Engineer: The target is the membrane-bound lysozyme inhibitor of c-type lysozyme from Wenxinia marina: MMPRIMVTGAACLAATAAAADADMRRIDYTCDRGALIEAAYFDVDGEPEAVALTLEGRLIGLFAENTGAQVRYGWPSDGSNYVWLIEGGAAQLLWSNGAEQSESVLLQECLPE

The starting design is a 69-residue minibinder: QIIEFDFKDKKSVEEMFDELKEMAKNNKKPPDRIIKLIEKVRKKFEESKEPDEDFILAIQLLIDLLQQS

This is the structural model for those sequences.
């Protein structure tokens, strides 16, 4: 004897799956002098959390450090590392020297393809 | 440490995520932030019936973030 629990017409599963969709976005950028960067953005709970930059076959992982009209990705450290800065849809790749509190521009005018 | 996993074997993938969490606990960065990202990637894998390019890229990101400690 196998009692059947029937759930007919209940299509509520899509709402939960839709909330978990699209947590990753890939954008390819062309920067000054034709340099290419492939970016994969990872959001957590709808907010920027991390980015994977692919530059000349190397992957550089960075955390979101602030959000808003400007989004900054970096490595929270007193050392040196890359910074990916996004303003108004355009991006820059910087080199941050934490000990000197200075940043140098490596690539600029990075625009989505 | 070299991390090589068979993404078609769900037990191996579960072991991979457990190892990523252990690596995060030994990282000087706040473990909650990395652990939260690991869980999000794990959830994304559970929603997919097979690994795709986005999943592999997510794993590579996690490994790179953990190795930058």
């Amino acid at each position: 004897m196998m009692p059947r629990i029937m759930v007919t017409g209940a299509a509520c599963l899509a709402a939960t799956a839709a909330a978990a969709d699209a947590d990753m976005r890939r954008i390819d950028y062309t920067c000054d002098r034709g340099a290419l960067i492939e970016a994969a953005y990872f959001d957590v709970d709808g907010e920027p959390e991390a980015v994977a930059l692919t530059l000349e076959g190397r992957l550089i992982g960075l955390f979101a450090e602030n959000t808003g009209a400007q989004v900054r990705y970096g490595w929270p450290s007193d050392g040196s590392n890359y910074v990916w800065l996004i303003e108004g849809g355009a991006a820059q790749l910087l080199w941050s020297n934490g000990a000197e509190q200075s940043e140098s521009v490596l690539l600029q005018e990075c625009l989505p393809e | 440490q070299i991390i090589e996993f068979d993404f078609k074997d769900k037990k191996s993938v579960e072991e991979m995520f457990d190892e990523l969490k252990e690596m995060a606990k030994n990282n000087k960065k706040p473990p909650d932030r990395i652990i939260k990202l690991i869980e999000k990637v794990r959830k994304k894998f559970e929603e997919s019936k097979e690994p795709d390019e986005d999943f592999i890229l997510a794993i590579q990101l996690l490994i790179d973030l953990l190795q930058q400690s």

Where do they meet?

Analyst: Mainly on the target's strands, where M24, A40, F42, A52 and F63, along with W75 in a loop, form a nonpolar surface accompanied by the charged R26 and E49. The binder covers it with its second and third helices. Every structure and every effect on binding here comes from computation, not experiment.

Engineer: The first step edits the binder with R33→E/L57→F. What happens?

Analyst: A large predicted loss. Binder R33, in the second helix, forms a salt bridge with target E49, while L57, in the third, rests against target M24 and A40. The variant cannot be placed reliably. Glutamate could repel E49 and phenylalanine could be too bulky, but this pair cannot separate those effects.

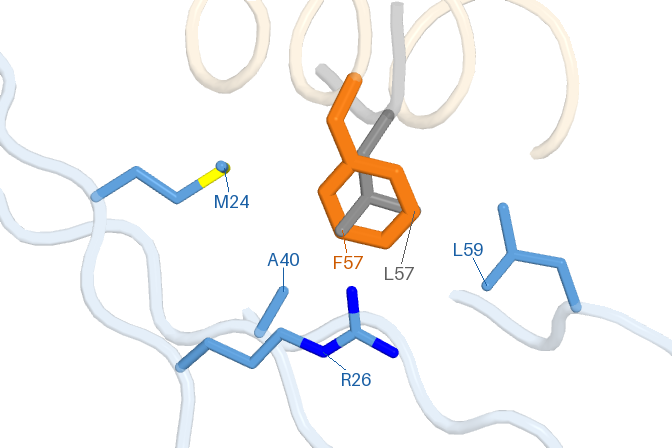
L57→F beside target M24, R26, A40 and L59, with the old side chain gray, the new one orange and target residues blue. Each close-up shows one of several predicted models, with close polar atoms joined by dashes; the description keeps to bonds found in a majority of the models.

Engineer: Back on the starting design, what does K21→T do?

Analyst: Predicted binding is about the same. This position in the binder's first helix makes no steady target contact as lysine or threonine. The binder shifts on the target, and the edit is not kept.

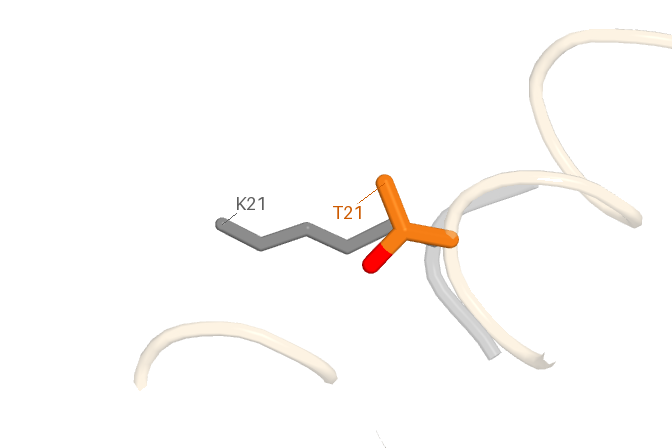
K21→T, with no target residue near enough to draw.

Engineer: And R33→W?

Analyst: It is predicted to bind far more weakly. Besides its salt bridge, the arginine hydrogen-bonds to the backbone of target E49 and A64 and lies against target F63. Tryptophan has no charge and less hydrogen-bonding capacity, which may be why no dependable binding arrangement emerges.

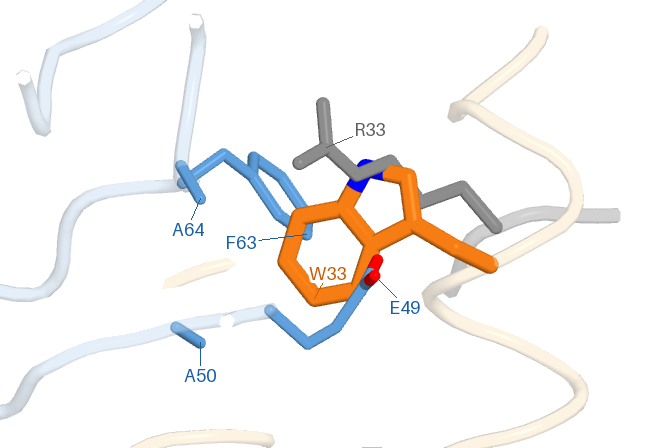
R33→W laid onto the earlier pose, with target E49, A50, F63 and A64.

Engineer: What about L57→E?

Analyst: That is predicted to destabilize the complex greatly, leaving its geometry uncertain. Glutamate would bring a charge to where leucine meets the nonpolar target M24 and A40, and shielding that charge from water is probably costly.

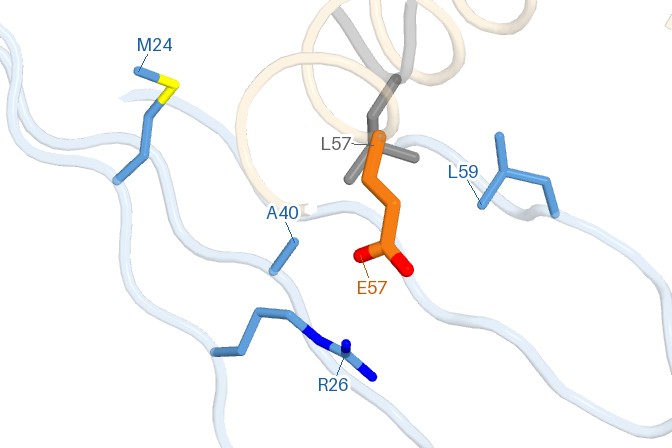
L57→E near target M24, R26, A40 and L59.

Engineer: How does K29→I/L37→H fare?

Analyst: The predicted loss is large. Binder K29, in a loop, leans on target W75, and L37, in the second helix, just grazes target F42, V44, E49 and A50. With no trustworthy model of the new complex, neither edit can be singled out.

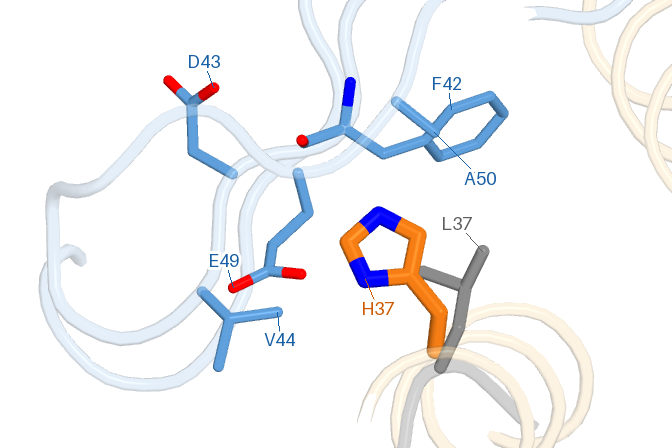
L37→H among target F42, D43, V44, E49 and A50.

Engineer: What comes of R33→L/D54→A?

Analyst: Much weaker predicted binding, with no settled placement. Binder D54, in the third helix, touches target M24 and forms a salt bridge with target R26. These edits remove both that charge pair and the one between binder R33 and target E49, so either could be responsible.

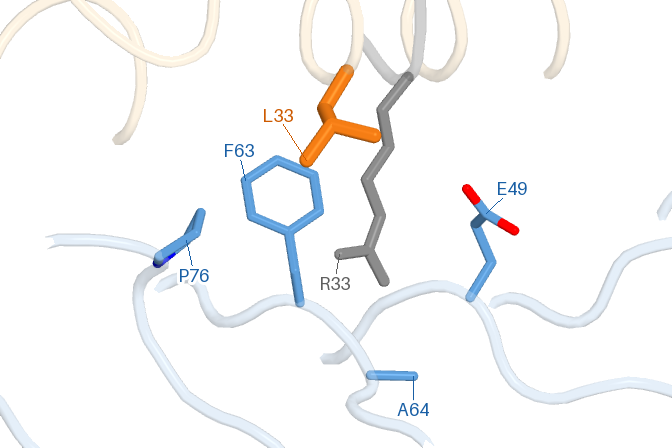
R33→L with target E49, F63, A64 and P76.

Engineer: And D54→Q alone?

Analyst: A large predicted loss again, and the binder's position is unresolved. Glutamine is polar but longer and neutral, so it cannot replace the salt bridge to target R26. That suggests the negative charge matters here.

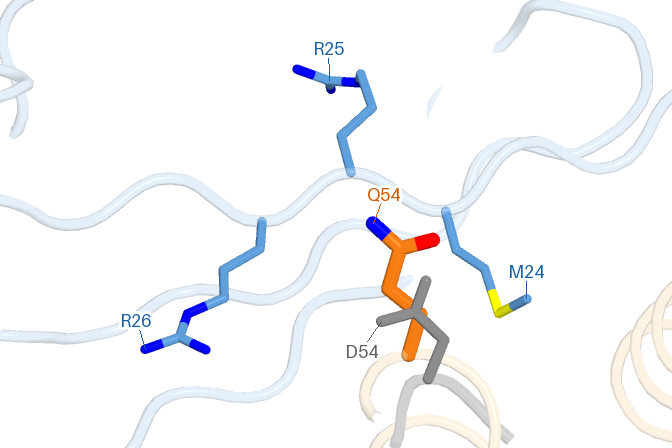
D54→Q beside target M24, R25 and R26.

Engineer: The next step is K29→I/Q60→R. What is the result?

Analyst: Essentially no predicted change, so the starting design stays. Binder I29 keeps contact with target W75 and adds F63 and P76, while R60, in the third helix, lies against target L59, which glutamine only brushed. But the binder shifts, losing the hydrogen bond from its R33 to the target E49 backbone, its E53 salt bridge to target R26 and its L57 contact with target M24. These may cancel the gains. Tolerance of I29 here also hints that L37→H was the trouble in the earlier pair.

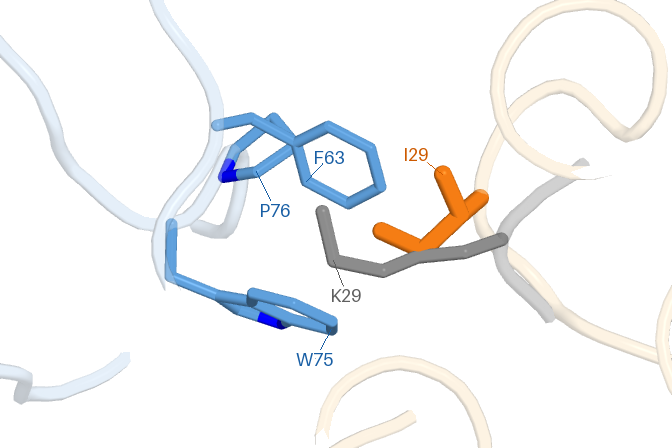
K29→I with target F63, W75 and P76.

Engineer: What does R33→N/Q60→V give?

Analyst: It is predicted to destabilize the complex severely, and the new contacts cannot be trusted. Asparagine is short and neutral, so it cannot reproduce arginine's salt bridge to target E49. Binder Q60 has little contact to lose, though valine's effect is not isolated.

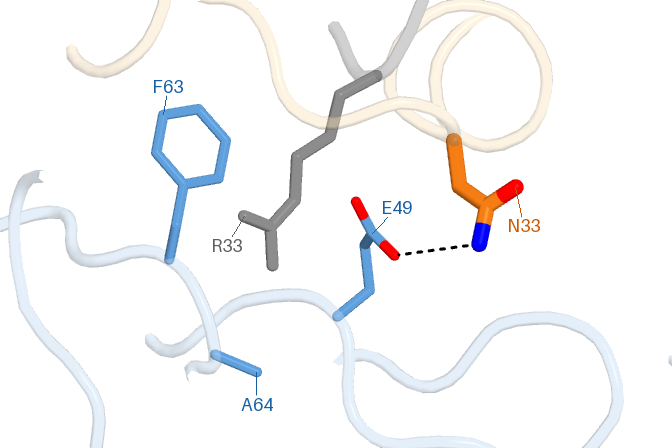
R33→N near target E49, F63 and A64.

Engineer: What about L57→F by itself?

Analyst: It is predicted to bind more weakly. The ring keeps target A40 but trades M24 for A52, and the binder shifts, bringing its L37 against target F42. A bulky aromatic seems to fit less well than leucine. The loss is smaller than in the first step, implying that R33→E added damage there.

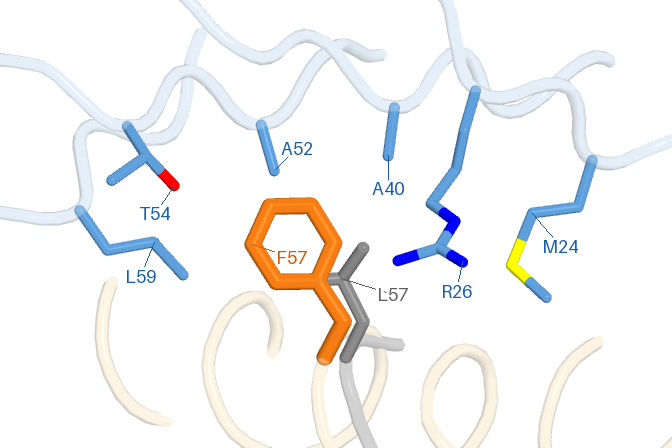
L57→F among target M24, R26, A40, A52, T54 and L59.

Engineer: And K29→V/R33→K?

Analyst: A predicted loss, with the binder repositioned. Its V29 meets target P76 instead of W75. Lysine retains the salt bridge to target E49 and the contact with F63, but lacks arginine's hydrogen bonds to the target backbone. Keeping the charge may explain why this is milder than the other R33 replacements, although the valine clouds the comparison.

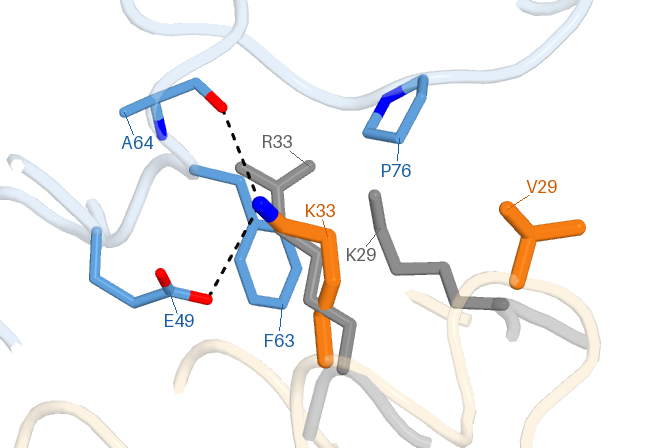
R33→K and K29→V, with the old binder laid onto the new pose, beside target E49, F63, A64 and P76.

Engineer: How does L37→G/L61→F do?

Analyst: It is predicted to bind much more weakly, with no clear docking position. Binder L61, in the third helix, nestles against target F42, A52 and G61. A ring might crowd that spot, and glycine might loosen the binder's second helix, but their shares are unknown.

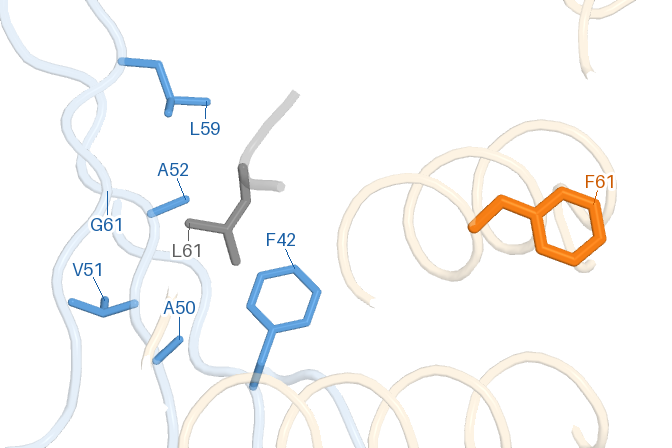
L61→F laid onto the earlier pose, with target F42, A50, V51, A52, L59 and G61.

Engineer: What does V41→I do?

Analyst: It brings a predicted gain and becomes the best design so far. Valine, in the binder's second helix, has no steady target contact, whereas isoleucine reaches target F42. One extra carbon probably helps bury a ring that binder A58 and L61 already touch.

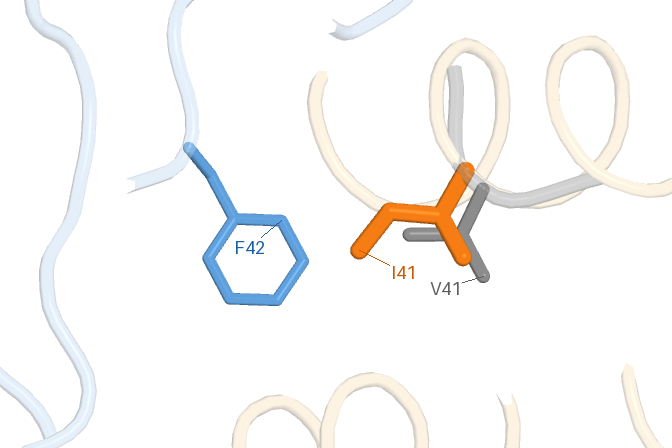
V41→I beside target F42.

Engineer: With I41 carried forward, what about P30→A/L57→I?

Analyst: The pair is predicted to stabilize the complex, and both edits join the best design so far. Binder position 30, in a loop, has no steady target contact before or after. L57 at this stage touches target M24, R26 and A40, and isoleucine keeps M24 and R26. The contacts do not explain the gain, and neither edit can take sole credit.

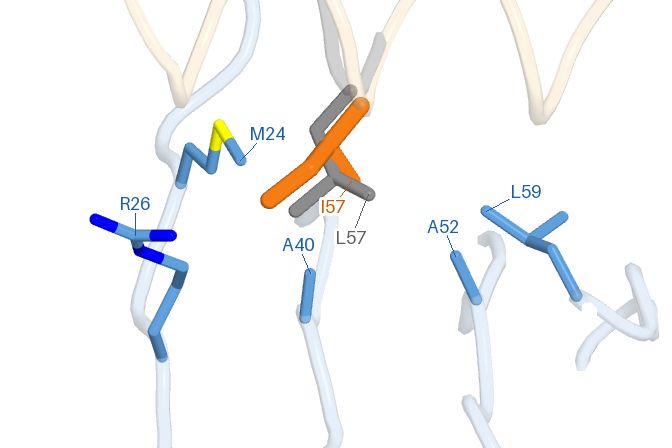
L57→I with target M24, R26, A40, A52 and L59.

Engineer: On that design, what comes of A58→M?

Analyst: A large predicted loss. Methionine, in the third helix, keeps alanine's contact with target F42 and adds M24, and binder L37 also meets F42. However, binder K44 loses target M24, binder K36 loses its salt bridge to target D45, and binder R33 no longer lies against target E49. The longer side chain seems to disturb its neighbors where alanine fits.

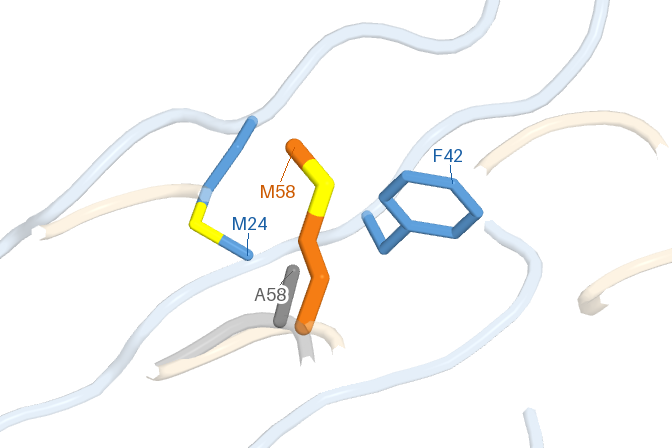
A58→M near target M24 and F42.

Engineer: And K44→V/D64→N?

Analyst: That variant is predicted to bind more weakly. Binder K44, in the second helix, reaches target D21 and M24, and valine holds neither. In the third helix, N64 keeps aspartate's hydrogen bond to the target G61 backbone and adds both a backbone hydrogen bond and packing at target L59. Losing lysine's reach may outweigh those additions, but the edits are not separated.

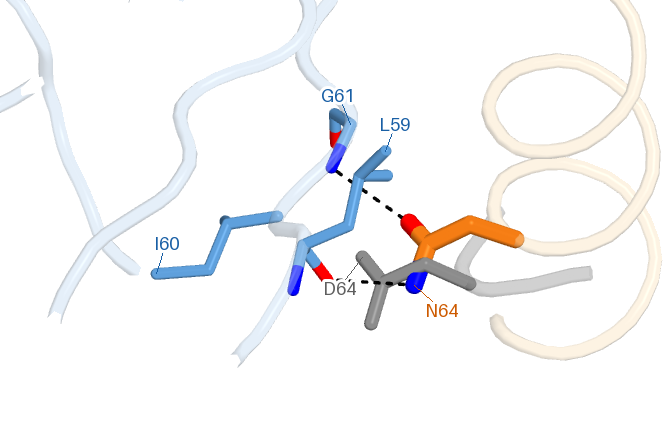
D64→N beside target L59, I60 and G61.

Engineer: What is the effect of K29→I/K40→A?

Analyst: Predicted binding holds about level, and neither edit is kept. Binder I29 touches target P76 as well as W75. In the second helix, alanine gives up K40's hydrogen bond to the target A20 backbone and salt bridge to target D45. It keeps the contacts with target D21, A22 and V44, including a backbone-to-backbone hydrogen bond with A22. Binder K36 switches its salt bridge from target D45 to E49, binder R33 loses its packing against E49, and binder A30 meets target F63. The exchanges may balance.

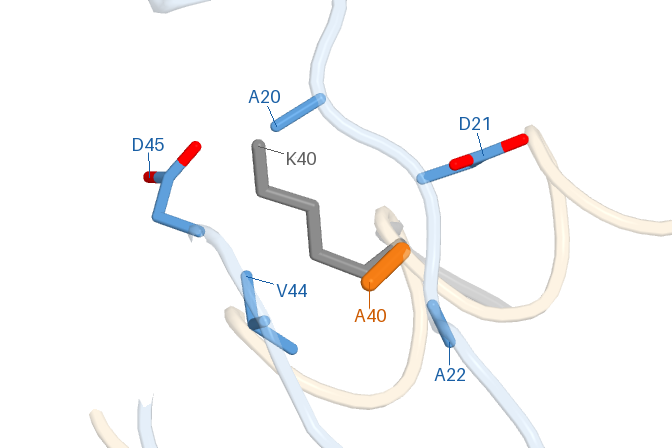
K40→A with target A20, D21, A22, V44 and D45.

Engineer: And M16→A/K40→A?

Analyst: No appreciable predicted change, so the best design so far stands. Position 16, in the binder's first helix, has no steady target contact either way. Although the binder shifts, its A40 keeps the same contacts as in the previous step. Binder K36 again turns to target E49 as R33's packing there lapses, and binder K44 gains target A22. Both steps suggest that the lysine side chain at 40 is dispensable.

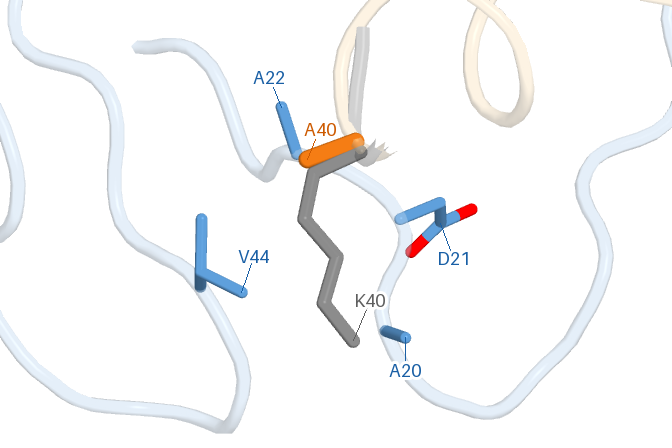
K40→A, with the old binder laid onto the new pose, near target A20, D21, A22 and V44.

Engineer: What does L65→E do?

Analyst: It is predicted to destabilize the complex sharply. This leucine in the binder's third helix sits against target G61, F63 and W75, and the glutamate variant finds no convincing placement. A carboxylate probably suits that aromatic patch poorly.

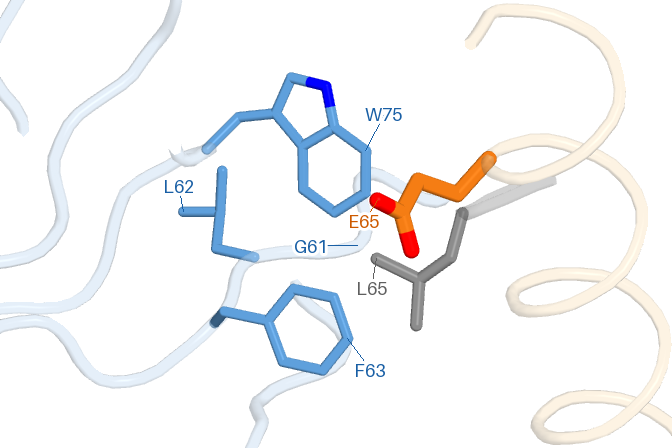
L65→E laid onto the earlier pose, with target G61, L62, F63 and W75.

Engineer: Which design is best overall?

Analyst: The one carrying P30→A/V41→I/L57→I, a large predicted gain over the start, with a confidently modelled interface: QIIEFDFKDKKSVEEMFDELKEMAKNNKKAPDRIIKLIEKIRKKFEESKEPDEDFIIAIQLLIDLLQQS

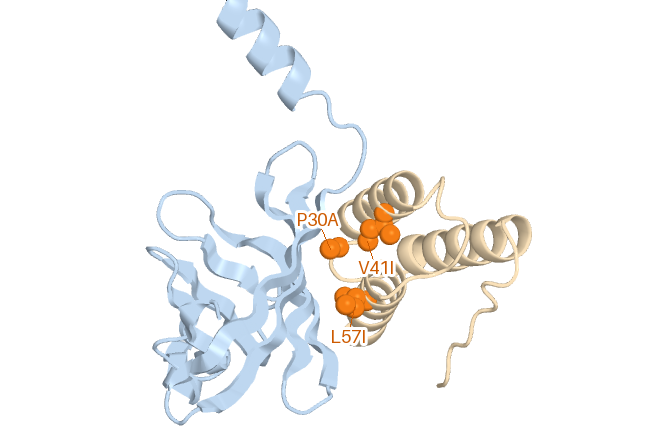
The final complex, with the target pale blue, the binder pale orange and side chains that differ from the start as orange spheres.

Engineer: So what does this target want from a binder?

Analyst: The predictions favor a closely fitted nonpolar center. Binder I41, a small A58 and L61 gather at target F42, I57 covers target M24, I34 meets target F63, and L65 lies against target F63 and W75. Around that center they favor arginine at binder 33, pairing with target E49 and hydrogen-bonding to the target backbone, and aspartate at binder 54, joining E53 at target R26. Binder D64 and Q68 hydrogen-bond to the target G61 backbone, though no step isolates their value. Binder L37 and K44 look worth keeping, on the evidence of paired edits, while positions 16, 21 and 40 appear more tolerant.

The predictions disfavor replacing binder R33, neutralizing D54, putting a negative charge at 57 or 65, and adding bulk at 57, 58 or possibly 61. A modest extension toward an uncovered part of the nonpolar surface can help, but a larger side chain may cost more than its new contacts return.